# Nanobody mutations against a Paenibacillus zinc-finger protein

The target is a transcription factor zinc-finger domain-containing protein from Paenibacillus.

Target sequence: MEDKMDFICPVCGYDELKQPPYDEKGNESFDVCLCCGFEFGVDDMLFTFEAYRKEWLSNGAKWFFANIQSDNWSVDDQLKNIEKIKPMYTPYNRRKR

Starting nanobody: EVQLLESGGGLVQAGDSLRLSCAASGRTDGINAMGWFRQAPGKEREFVAAIRVFLDLTYYADSVKGRFTISRDNAKNTVYLQMNSLKPEDTAIYYCAAQVSGGLILKLLTGDADYWGQGTQVTVSS

In silico complex, binder last:
């Protein structure tokens, strides 16, 4: 339980978040994903993760903080990380339909 | 260093429209969001609208949703606030605000902006 795999952005699959986007009670971190730019506690009031992802992909999957983008980065590989997110650590679903 | 200059304020009647502009000058390449706040006499300054350079995402206060639209021009140095269906309670000094790189949008939305304009008066009479 203490080895949390929820350092993964539920929007884009970036897996090096500094903290989980939401805590065990569903409280927002108010951090921003450095890859897709989603700000937890702000953008989740306006977008589903899927809607934001589509908008981000349609704009070319640009990095919010491009300085950390690796040379061999693949958006398709990163998106696979979304499957790893445990349901009990995605409380945003109780806010959106 | 960034300087913000608002324009477009004035006196109008309820139901009218106005368009505010905010021109940014100086080191504008670091701006990641711009927005509008307003302050009526005797009240605290309140958030109105913001636009984020990344993906041009827009954010609105509930009191103005559906009536006001924030936009940014192609030059990326000017933002606009289109204010439709104006009401007397929209009377205020409107301030442009800007946030530079590395800032969270929440900081701008809560009034913790890096740069502020001088303000432009909007007066809506009944």
């Amino acid at each position: 339980m203490e080895d949390k795999m929820d350092f993964i952005c539920p929007v884009c699959g970036y897996d090096e978040l500094k903290q989980p986007p939401y805590d065990e009670k569903g409280n927002e971190s108010f951090d921003v994903c450095l890859c897709c730019g989603f700000e937890f506690g702000v953008d989740d009031m306006l977008f589903t993760f899927e809607a934001y992802r589509k908008e981000w992909l349609s704009n070319g999957a640009k990095w919010f903080f491009a300085n950390i983008q690796s040379d061999n980065w693949s958006v398709d590989d990163q998106l696979k990380n979304i499957e790893k997110i445990k349901p009990m650590y995605t409380p945003y679903n109780r806010r959106k339909r | 260093e960034v300087q913000l200059l608002e324009s477009g304020g004035g006196l109008v009647q309820a139901g009218d429209s106005l368009r505010l502009s905010c021109a940014a000058s100086g080191r504008t390449d670091g701006i990641n969001a711009m927005g509008w706040f307003r302050q009526a006499p005797g009240k605290e300054r309140e958030f109105v609208a913001a636009i984020r350079v990344f993906l041009d995402l827009t954010y609105y206060a509930d009191s103005v949703k559906g009536r006001f639209t924030i936009s940014r021009d192609n030059a990326k140095n000017t933002v606009y606030l289109q204010m439709n269906s104006l009401k007397p309670e929209d009377t205020a000094i409107y301030y442009c605000a800007a946030q530079v790189s590395g800032g969270l949008i929440l900081k701008l939305l809560t009034g913790d902006a890096d740069y502020w304009g001088q303000g432009t008066q909007v007066t809506v009479s009944s």

Every structure and outcome here is computed, and none rests on a binding measurement.

## Met59, Val105 and Gln106

The candidate has methionine in place of Tyr59 in CDR2, with valine in place of Ile105 and glutamine in place of Leu106 in CDR3. All three original residues touch target Val42, and Tyr59 also hydrogen-bonds to target Asp43.

Predicted affinity decreases sharply, and the starting design remains the baseline. No reliable pose emerges. Methionine cannot replace the tyrosine's hydrogen bond, but that is only one possible cause.

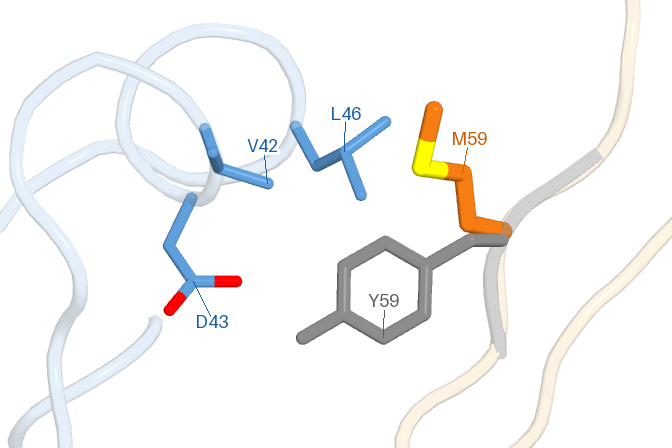
Methionine (orange) in place of Tyr59 (gray), overlaid on the baseline pose, with target Val42, Asp43 and Leu46 (blue). Each close-up shows one of several predicted models, with close polar atoms joined by dashes; only those that persist from model to model count as bonds in the text.

## Phe29, Pro55 and Phe105

Phenylalanine in place of Asp29 accompanies proline in place of Leu55 and phenylalanine in place of Ile105. Asp29, in CDR1, has no stable contact; Leu55 rests against target Tyr52, Trp56 and Asn59, and Ile105 against target Glu39 and Val42.

The candidate is predicted to bind far worse. Its placement is uncertain, though proline may distort CDR2.

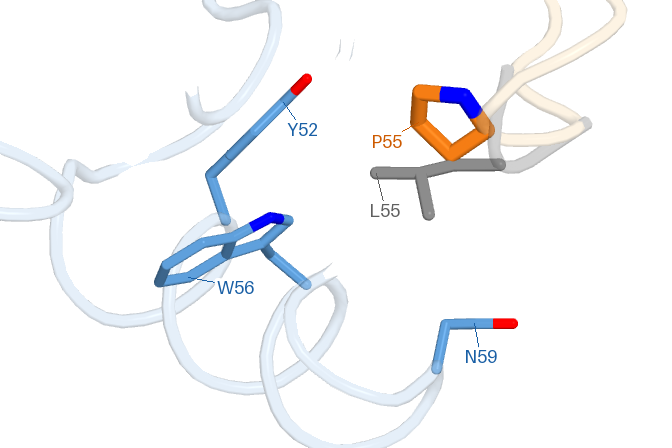
Proline in place of Leu55, overlaid on the baseline pose, with target Tyr52, Trp56 and Asn59.

## Ile55

Isoleucine in place of Leu55 moves a side-chain branch nearer the backbone, beside target Tyr52, Trp56 and Asn59.

The predicted effect is negative. Ile55 keeps those partners and adds a backbone hydrogen bond to Asn59, but binder Phe54 loses target Gly37, Lys62 and Trp63. The cost seems to fall on the neighbouring ring.

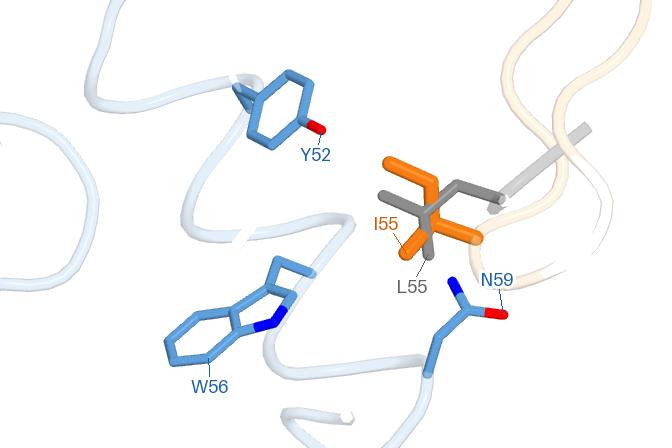
Isoleucine in place of Leu55, with target Tyr52, Trp56 and Asn59.

## Ser54, Phe55 and Lys58

CDR2 receives serine in place of Phe54, phenylalanine in place of Leu55 and lysine in place of Thr58. Phe54 contacts target Cys36, Gly37 and Lys62 through Phe64, Leu55 meets the target's Tyr52 and Trp56 rings, and Thr58 grazes target Leu46.

The combination is predicted to be very damaging and gives no dependable pose. Serine probably gives up much of the ring's packing, although its share cannot be separated.

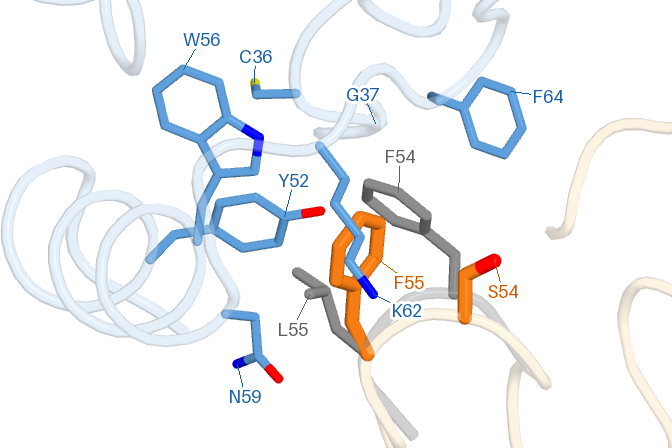
Serine in place of Phe54 and phenylalanine in place of Leu55, overlaid on the baseline pose near target Cys36, Trp56 and Phe64.

## Ile59

Isoleucine in place of Tyr59 changes a residue that lies against target Val42 and Leu46 and hydrogen-bonds to Asp43.

Predicted affinity decreases. Only the Leu46 contact survives, suggesting that the position needs tyrosine's reach and hydroxyl as well as hydrophobic bulk.

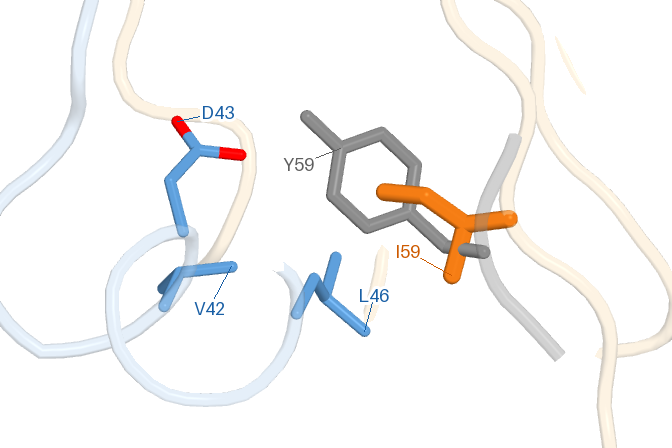
Isoleucine in place of Tyr59, with target Val42, Asp43 and Leu46.

## Tyr54

Tyrosine in place of Phe54 adds a hydroxyl to the ring that sits among target Cys36, Gly37, Lys62, Trp63 and Phe64.

This candidate is predicted to bind worse, and its pose is unresolved. The hydroxyl may lack room or a polar partner.

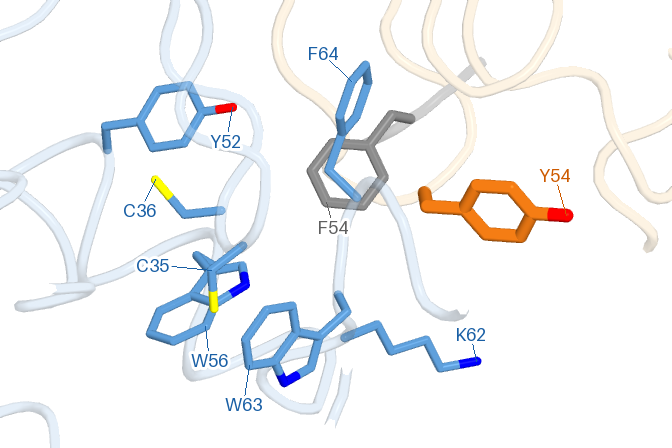
Tyrosine in place of Phe54, near target Cys36, Lys62, Trp63 and Phe64.

## Arg57

With arginine in place of Leu57, a long, charged side chain replaces one that touches target Phe47 and Tyr52.

The predicted effect is strongly negative. No trustworthy contacts are available, but this aromatic patch plausibly prefers a compact, nonpolar partner.

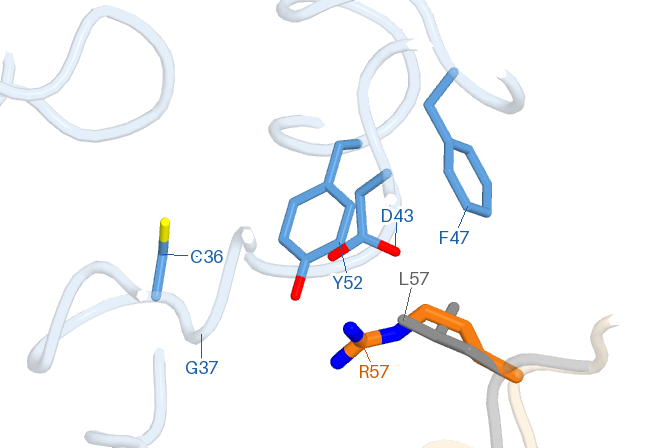
Arginine in place of Leu57, overlaid on the baseline pose near target Asp43, Phe47 and Tyr52.

## Gln106

Glutamine in place of Leu106 now appears alone. The leucine touches target Phe30 and Val42, and its backbone hydrogen-bonds to Glu39.

The mutation is predicted to be tolerated, with no clear gain, so the baseline stands. Glutamine keeps all these contacts. The earlier loss with Met59, Val105 and Gln106 therefore probably involves the other two mutations.

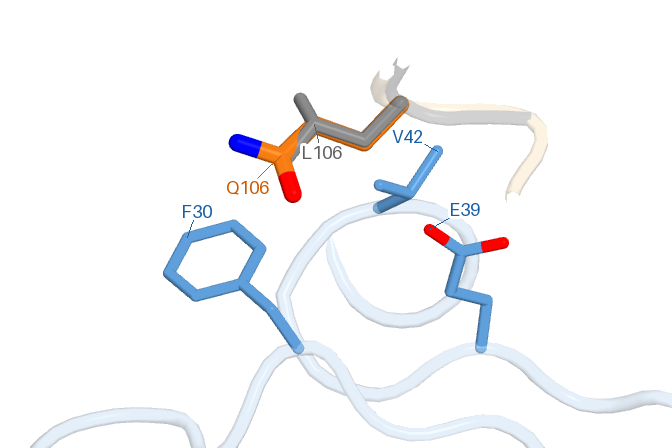
Glutamine in place of Leu106, with target Phe30, Glu39 and Val42.

## Thr31, Phe105 and Lys106

This candidate carries threonine in place of Ile31, phenylalanine in place of Ile105 and lysine in place of Leu106. Ile31 has no lasting contact, whereas Ile105 meets target Glu39 and Val42, and Leu106 target Phe30 and Val42.

It is predicted to bind worse. Both backbone hydrogen bonds to Glu39 persist, but Phe105 loses its packing against Glu39, Lys106 leaves Val42, and binder Leu104 leaves target Val32 and Glu39. Looser CDR3 packing is a likely cause.

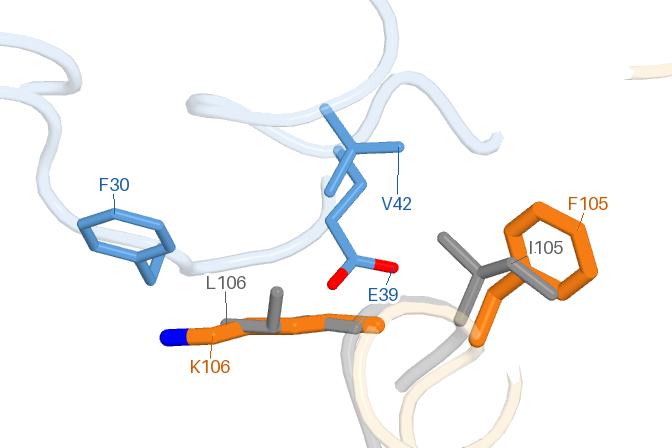
Lysine in place of Leu106 and phenylalanine in place of Ile105, with target Phe30, Glu39 and Val42.

## Lys52, Ile55 and Ile57

CDR2 takes lysine in place of Arg52 and isoleucine in place of both Leu55 and Leu57. Arg52 forms a salt bridge with target Asp43 and a hydrogen bond to the Gly37 backbone. The leucines cover target Phe47, Tyr52, Trp56 and Asn59.

Predicted affinity increases, and this becomes the baseline. Lys52 keeps arginine's interactions and adds a hydrogen bond to target Tyr52, the Ile55 backbone bonds to target Asn59, and Ile57 reaches target Glu55. Binder Asn32 also meets target Phe64. Since Ile55 alone is unfavorable, its companions probably supply the gain or change how it fits.

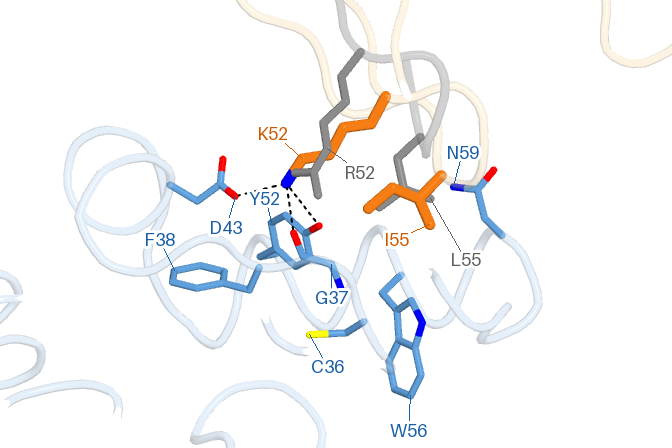
Isoleucine in place of Leu55 and lysine in place of Arg52, near target Gly37, Asp43, Tyr52 and Asn59.

## Pro55 and Gly104

Proline in place of Ile55 is paired with glycine in place of Leu104. Ile55 contacts target Tyr52, Trp56 and Asn59, while Leu104 contacts target Val32 and Glu39.

The pair is predicted to be severely damaging, and no pose is convincing. Proline restricts the backbone and glycine removes a packing side chain, so either could contribute.

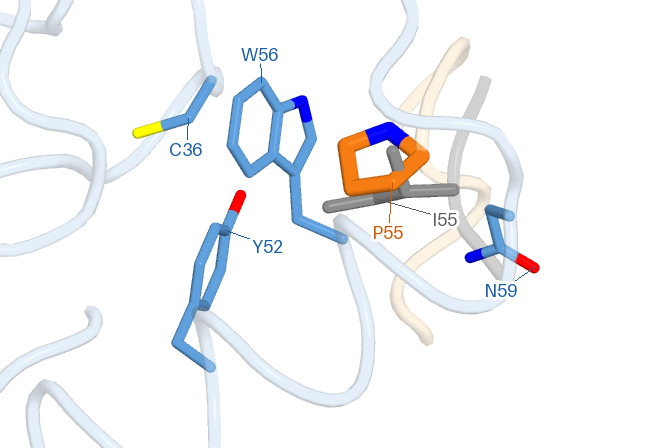
Proline in place of Ile55, with target Cys36, Tyr52, Trp56 and Asn59.

## Tyrosine at binder positions 52 and 104

Tyrosine stands in place of both Lys52 and Leu104. The lysine bonds to target Gly37, Asp43 and Tyr52, and the leucine touches target Val32 and Glu39.

Predicted affinity decreases steeply, with no well-defined pose. Losing the charge that pairs with Asp43 is a plausible cause, as is crowding by either ring.

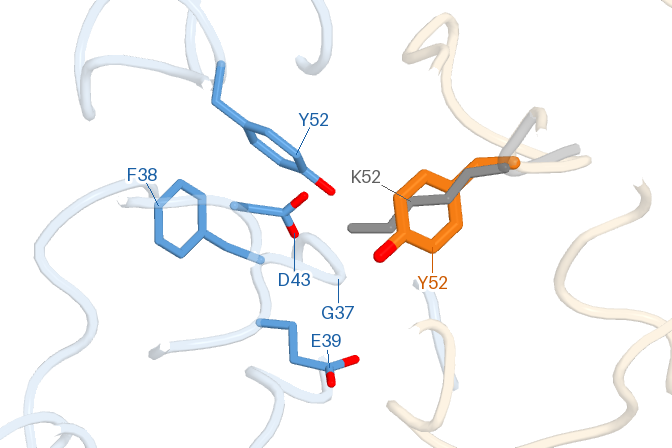
Tyrosine in place of binder Lys52, overlaid on the baseline pose near target Gly37, Glu39, Asp43 and Tyr52.

## Met32 and Ile54

The mutations are methionine in place of Asn32, in CDR1, and isoleucine in place of Phe54. Both old residues touch target Phe64, and Phe54 also meets target Cys36, Lys62 and Trp63.

The predicted effect is positive, and both enter the baseline. Met32 spans target Phe64 and Phe65. Ile54 keeps only Lys62, but binder Ile55 gains target Lys62 and Phe64 while leaving Tyr52, and the binder's Asp56 backbone bonds to target Asn59. A smaller residue at 54 may let CDR2 settle better, outweighing a lost hydrogen bond between binder Leu106 and target Glu39.

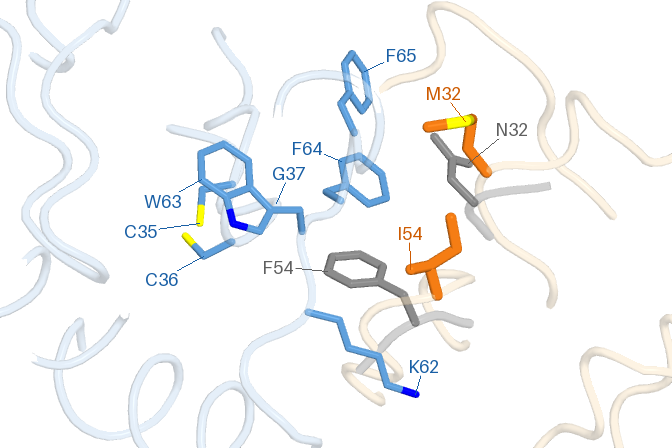
Isoleucine in place of Phe54 and methionine in place of Asn32, near target Cys36, Lys62, Phe64 and Phe65.

## Phe54

Phenylalanine in place of Ile54, which touches target Lys62, restores the original ring while keeping Met32.

The candidate is predicted to bind much worse. The ring reaches target Cys36 and Phe64, but binder Ile55, Asp56 and Ile57 lose interactions with target Lys62, Asn59 and Trp56, respectively. This isolates isoleucine's value in this background, apparently through the fit it allows its neighbours.

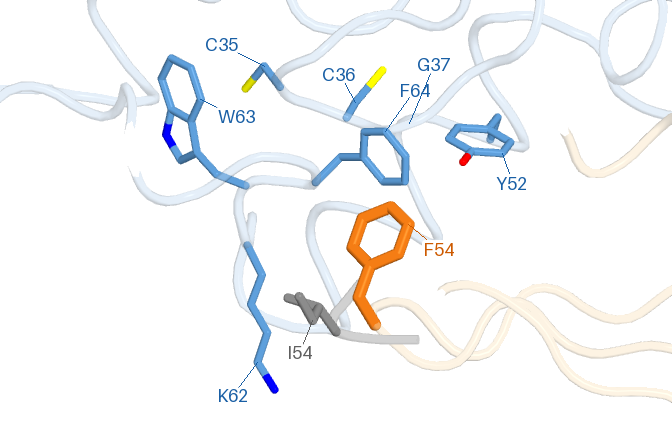
Phenylalanine in place of Ile54, near target Cys36, Lys62 and Phe64.

## Ser57 and Met59

Serine in place of Ile57 comes with methionine in place of Tyr59. Ile57 lies against target Phe47, Tyr52, Glu55 and Trp56, and Tyr59 engages target Asp43, Leu46 and Phe47.

The predicted effect is strongly negative, and the binder cannot be placed reliably. Losing hydrophobic cover and the Asp43 hydrogen bond would fit the earlier results at both positions.

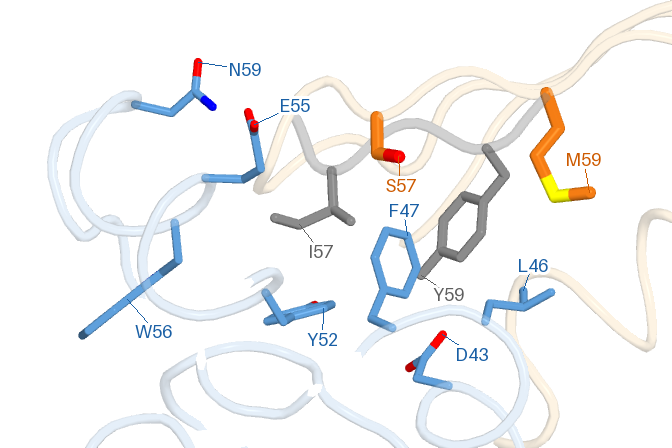
Serine in place of Ile57 and methionine in place of Tyr59, near target Asp43, Leu46, Phe47 and Tyr52.

## Pro55 and Thr109

Here proline in place of Ile55 joins threonine in place of Leu109. Ile55 contacts target Trp56, Asn59, Lys62 and Phe64, while Leu109, in CDR3, only brushes target Val42 and Leu46.

Predicted affinity decreases greatly, without a credible pose. Every candidate containing Pro55 fares similarly, which casts suspicion on proline, although it never appears alone.

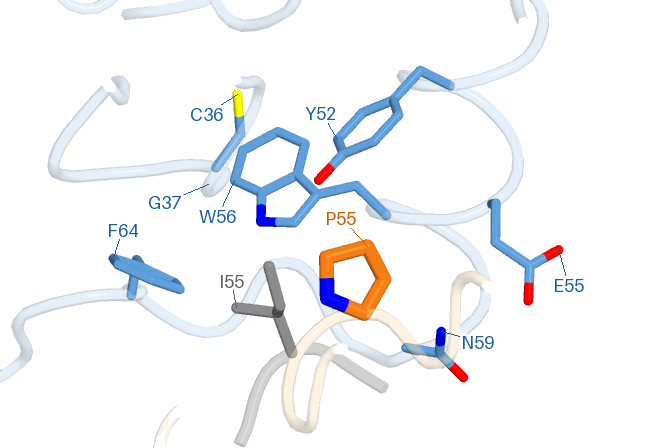
Proline in place of Ile55, near target Trp56, Asn59 and Phe64.

## Ser55, Phe104 and Pro106

This candidate has serine in place of Ile55, phenylalanine in place of Leu104 and proline in place of Leu106. Ile55 packs against target Trp56, Lys62 and Phe64, Leu104 against target Glu39, and Leu106 against target Val42.

Together they are predicted to be highly damaging. The pose is too uncertain to show why, though reduced CDR2 packing and a constrained CDR3 are both possible.

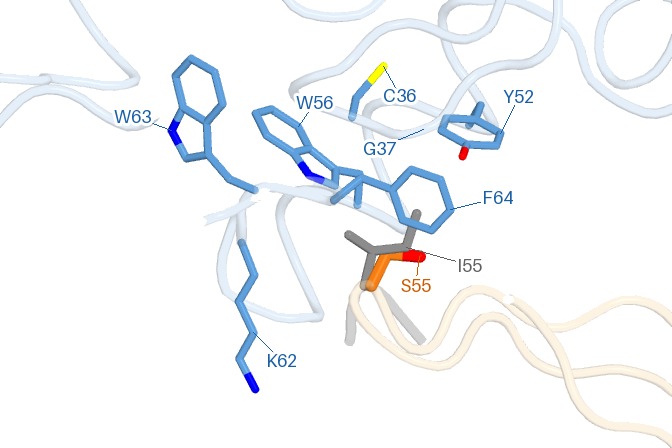
Serine in place of Ile55, overlaid on the baseline pose near target Trp56, Lys62 and Phe64.

## Leu55, Tyr57 and Gly104

Leucine in place of Ile55 is combined with tyrosine in place of Ile57 and glycine in place of Leu104. The isoleucines share target Trp56 and nearby aromatic residues, and Leu104 touches target Glu39.

This candidate is predicted to bind worse. The binder shifts: Leu55 now lies against target Phe47, Tyr52, Glu55 and Trp56, Tyr57 retains just Phe47 and Glu55, and Gly104 scarcely reaches Glu39. Binder Lys52 and Asp56 lose their hydrogen bonds to target Tyr52 and Asn59, which may outweigh the new contacts.

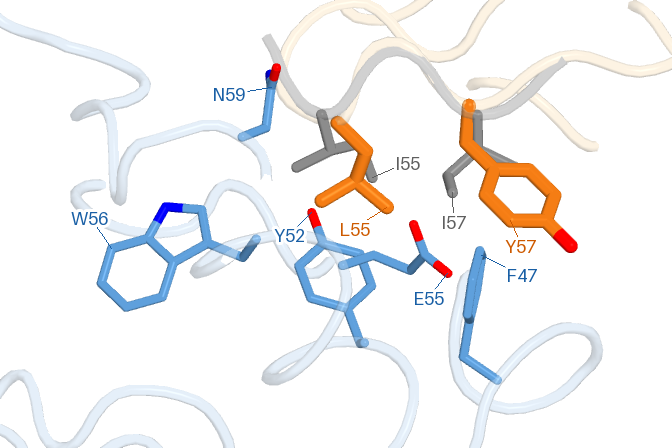
Leucine in place of Ile55 and tyrosine in place of Ile57, with the old binder overlaid on the new pose near target Phe47, Tyr52 and Trp56.

## Tyr32

Tyrosine in place of Met32 puts a hydroxyl-bearing ring where methionine touches target Phe64 and Phe65.

The mutation is predicted to be advantageous and is kept. Tyr32 retains Phe64, gives up Phe65 and hydrogen-bonds to target Glu39, which also gains a salt bridge with binder Lys52. Tyrosine seems to suit a site between an aromatic surface and an acidic one.

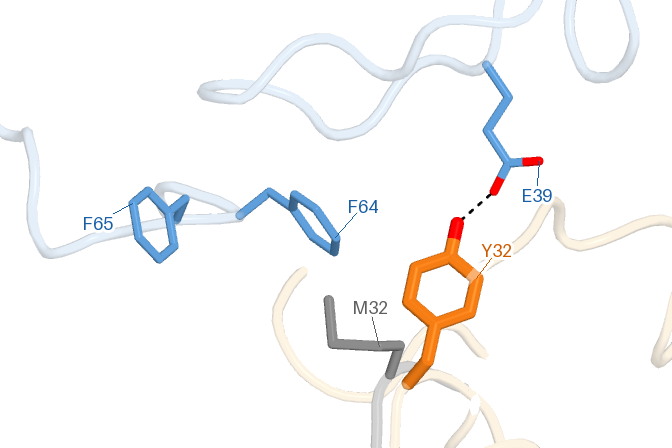
Tyrosine in place of Met32, with target Glu39, Phe64 and Phe65.

## Tyr32, Lys52, Ile54, Ile55 and Ile57 together

The best design carries these five mutations. It is predicted to bind far better than the starting nanobody, with a confidently modelled interface.

Final sequence: EVQLLESGGGLVQAGDSLRLSCAASGRTDGIYAMGWFRQAPGKEREFVAAIKVIIDITYYADSVKGRFTISRDNAKNTVYLQMNSLKPEDTAIYYCAAQVSGGLILKLLTGDADYWGQGTQVTVSS

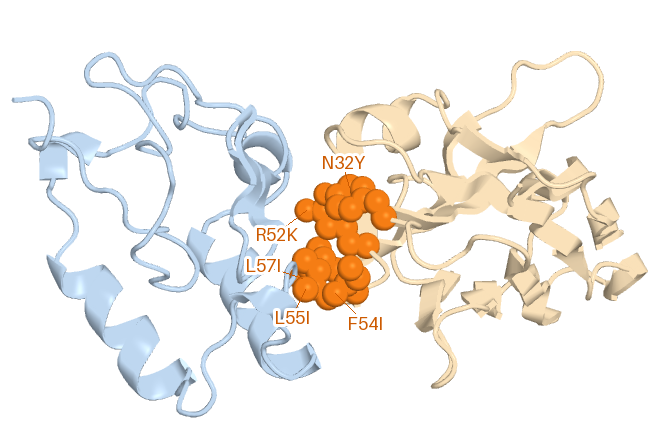
The final complex, with the target pale blue, the binder pale orange and the mutated side chains as orange spheres.

The predictions favor an interface centred on CDR2, with compact hydrophobic residues at binder positions 54, 55 and 57 facing target Phe47, Tyr52, Trp56 and Phe64. These positions appear coupled, so each is best judged alongside its neighbours. They also favor polar partners for the target's acids: binder Tyr32 for Glu39, Tyr59 for Asp43, and a positively charged Lys52 for both. In CDR3, binder residues 104 to 106 supply aliphatic packing around target Phe30, Glu39 and Val42, plus a backbone hydrogen bond to Glu39; position 106 accepts glutamine in the starting background.

Single mutations argue against an aromatic ring at binder position 54, arginine at 57 and isoleucine at 59. With less certainty, because they occur only in combinations, the predictions also disfavor proline at 55, loss of the charge at 52, and glycine or aromatic residues at 104.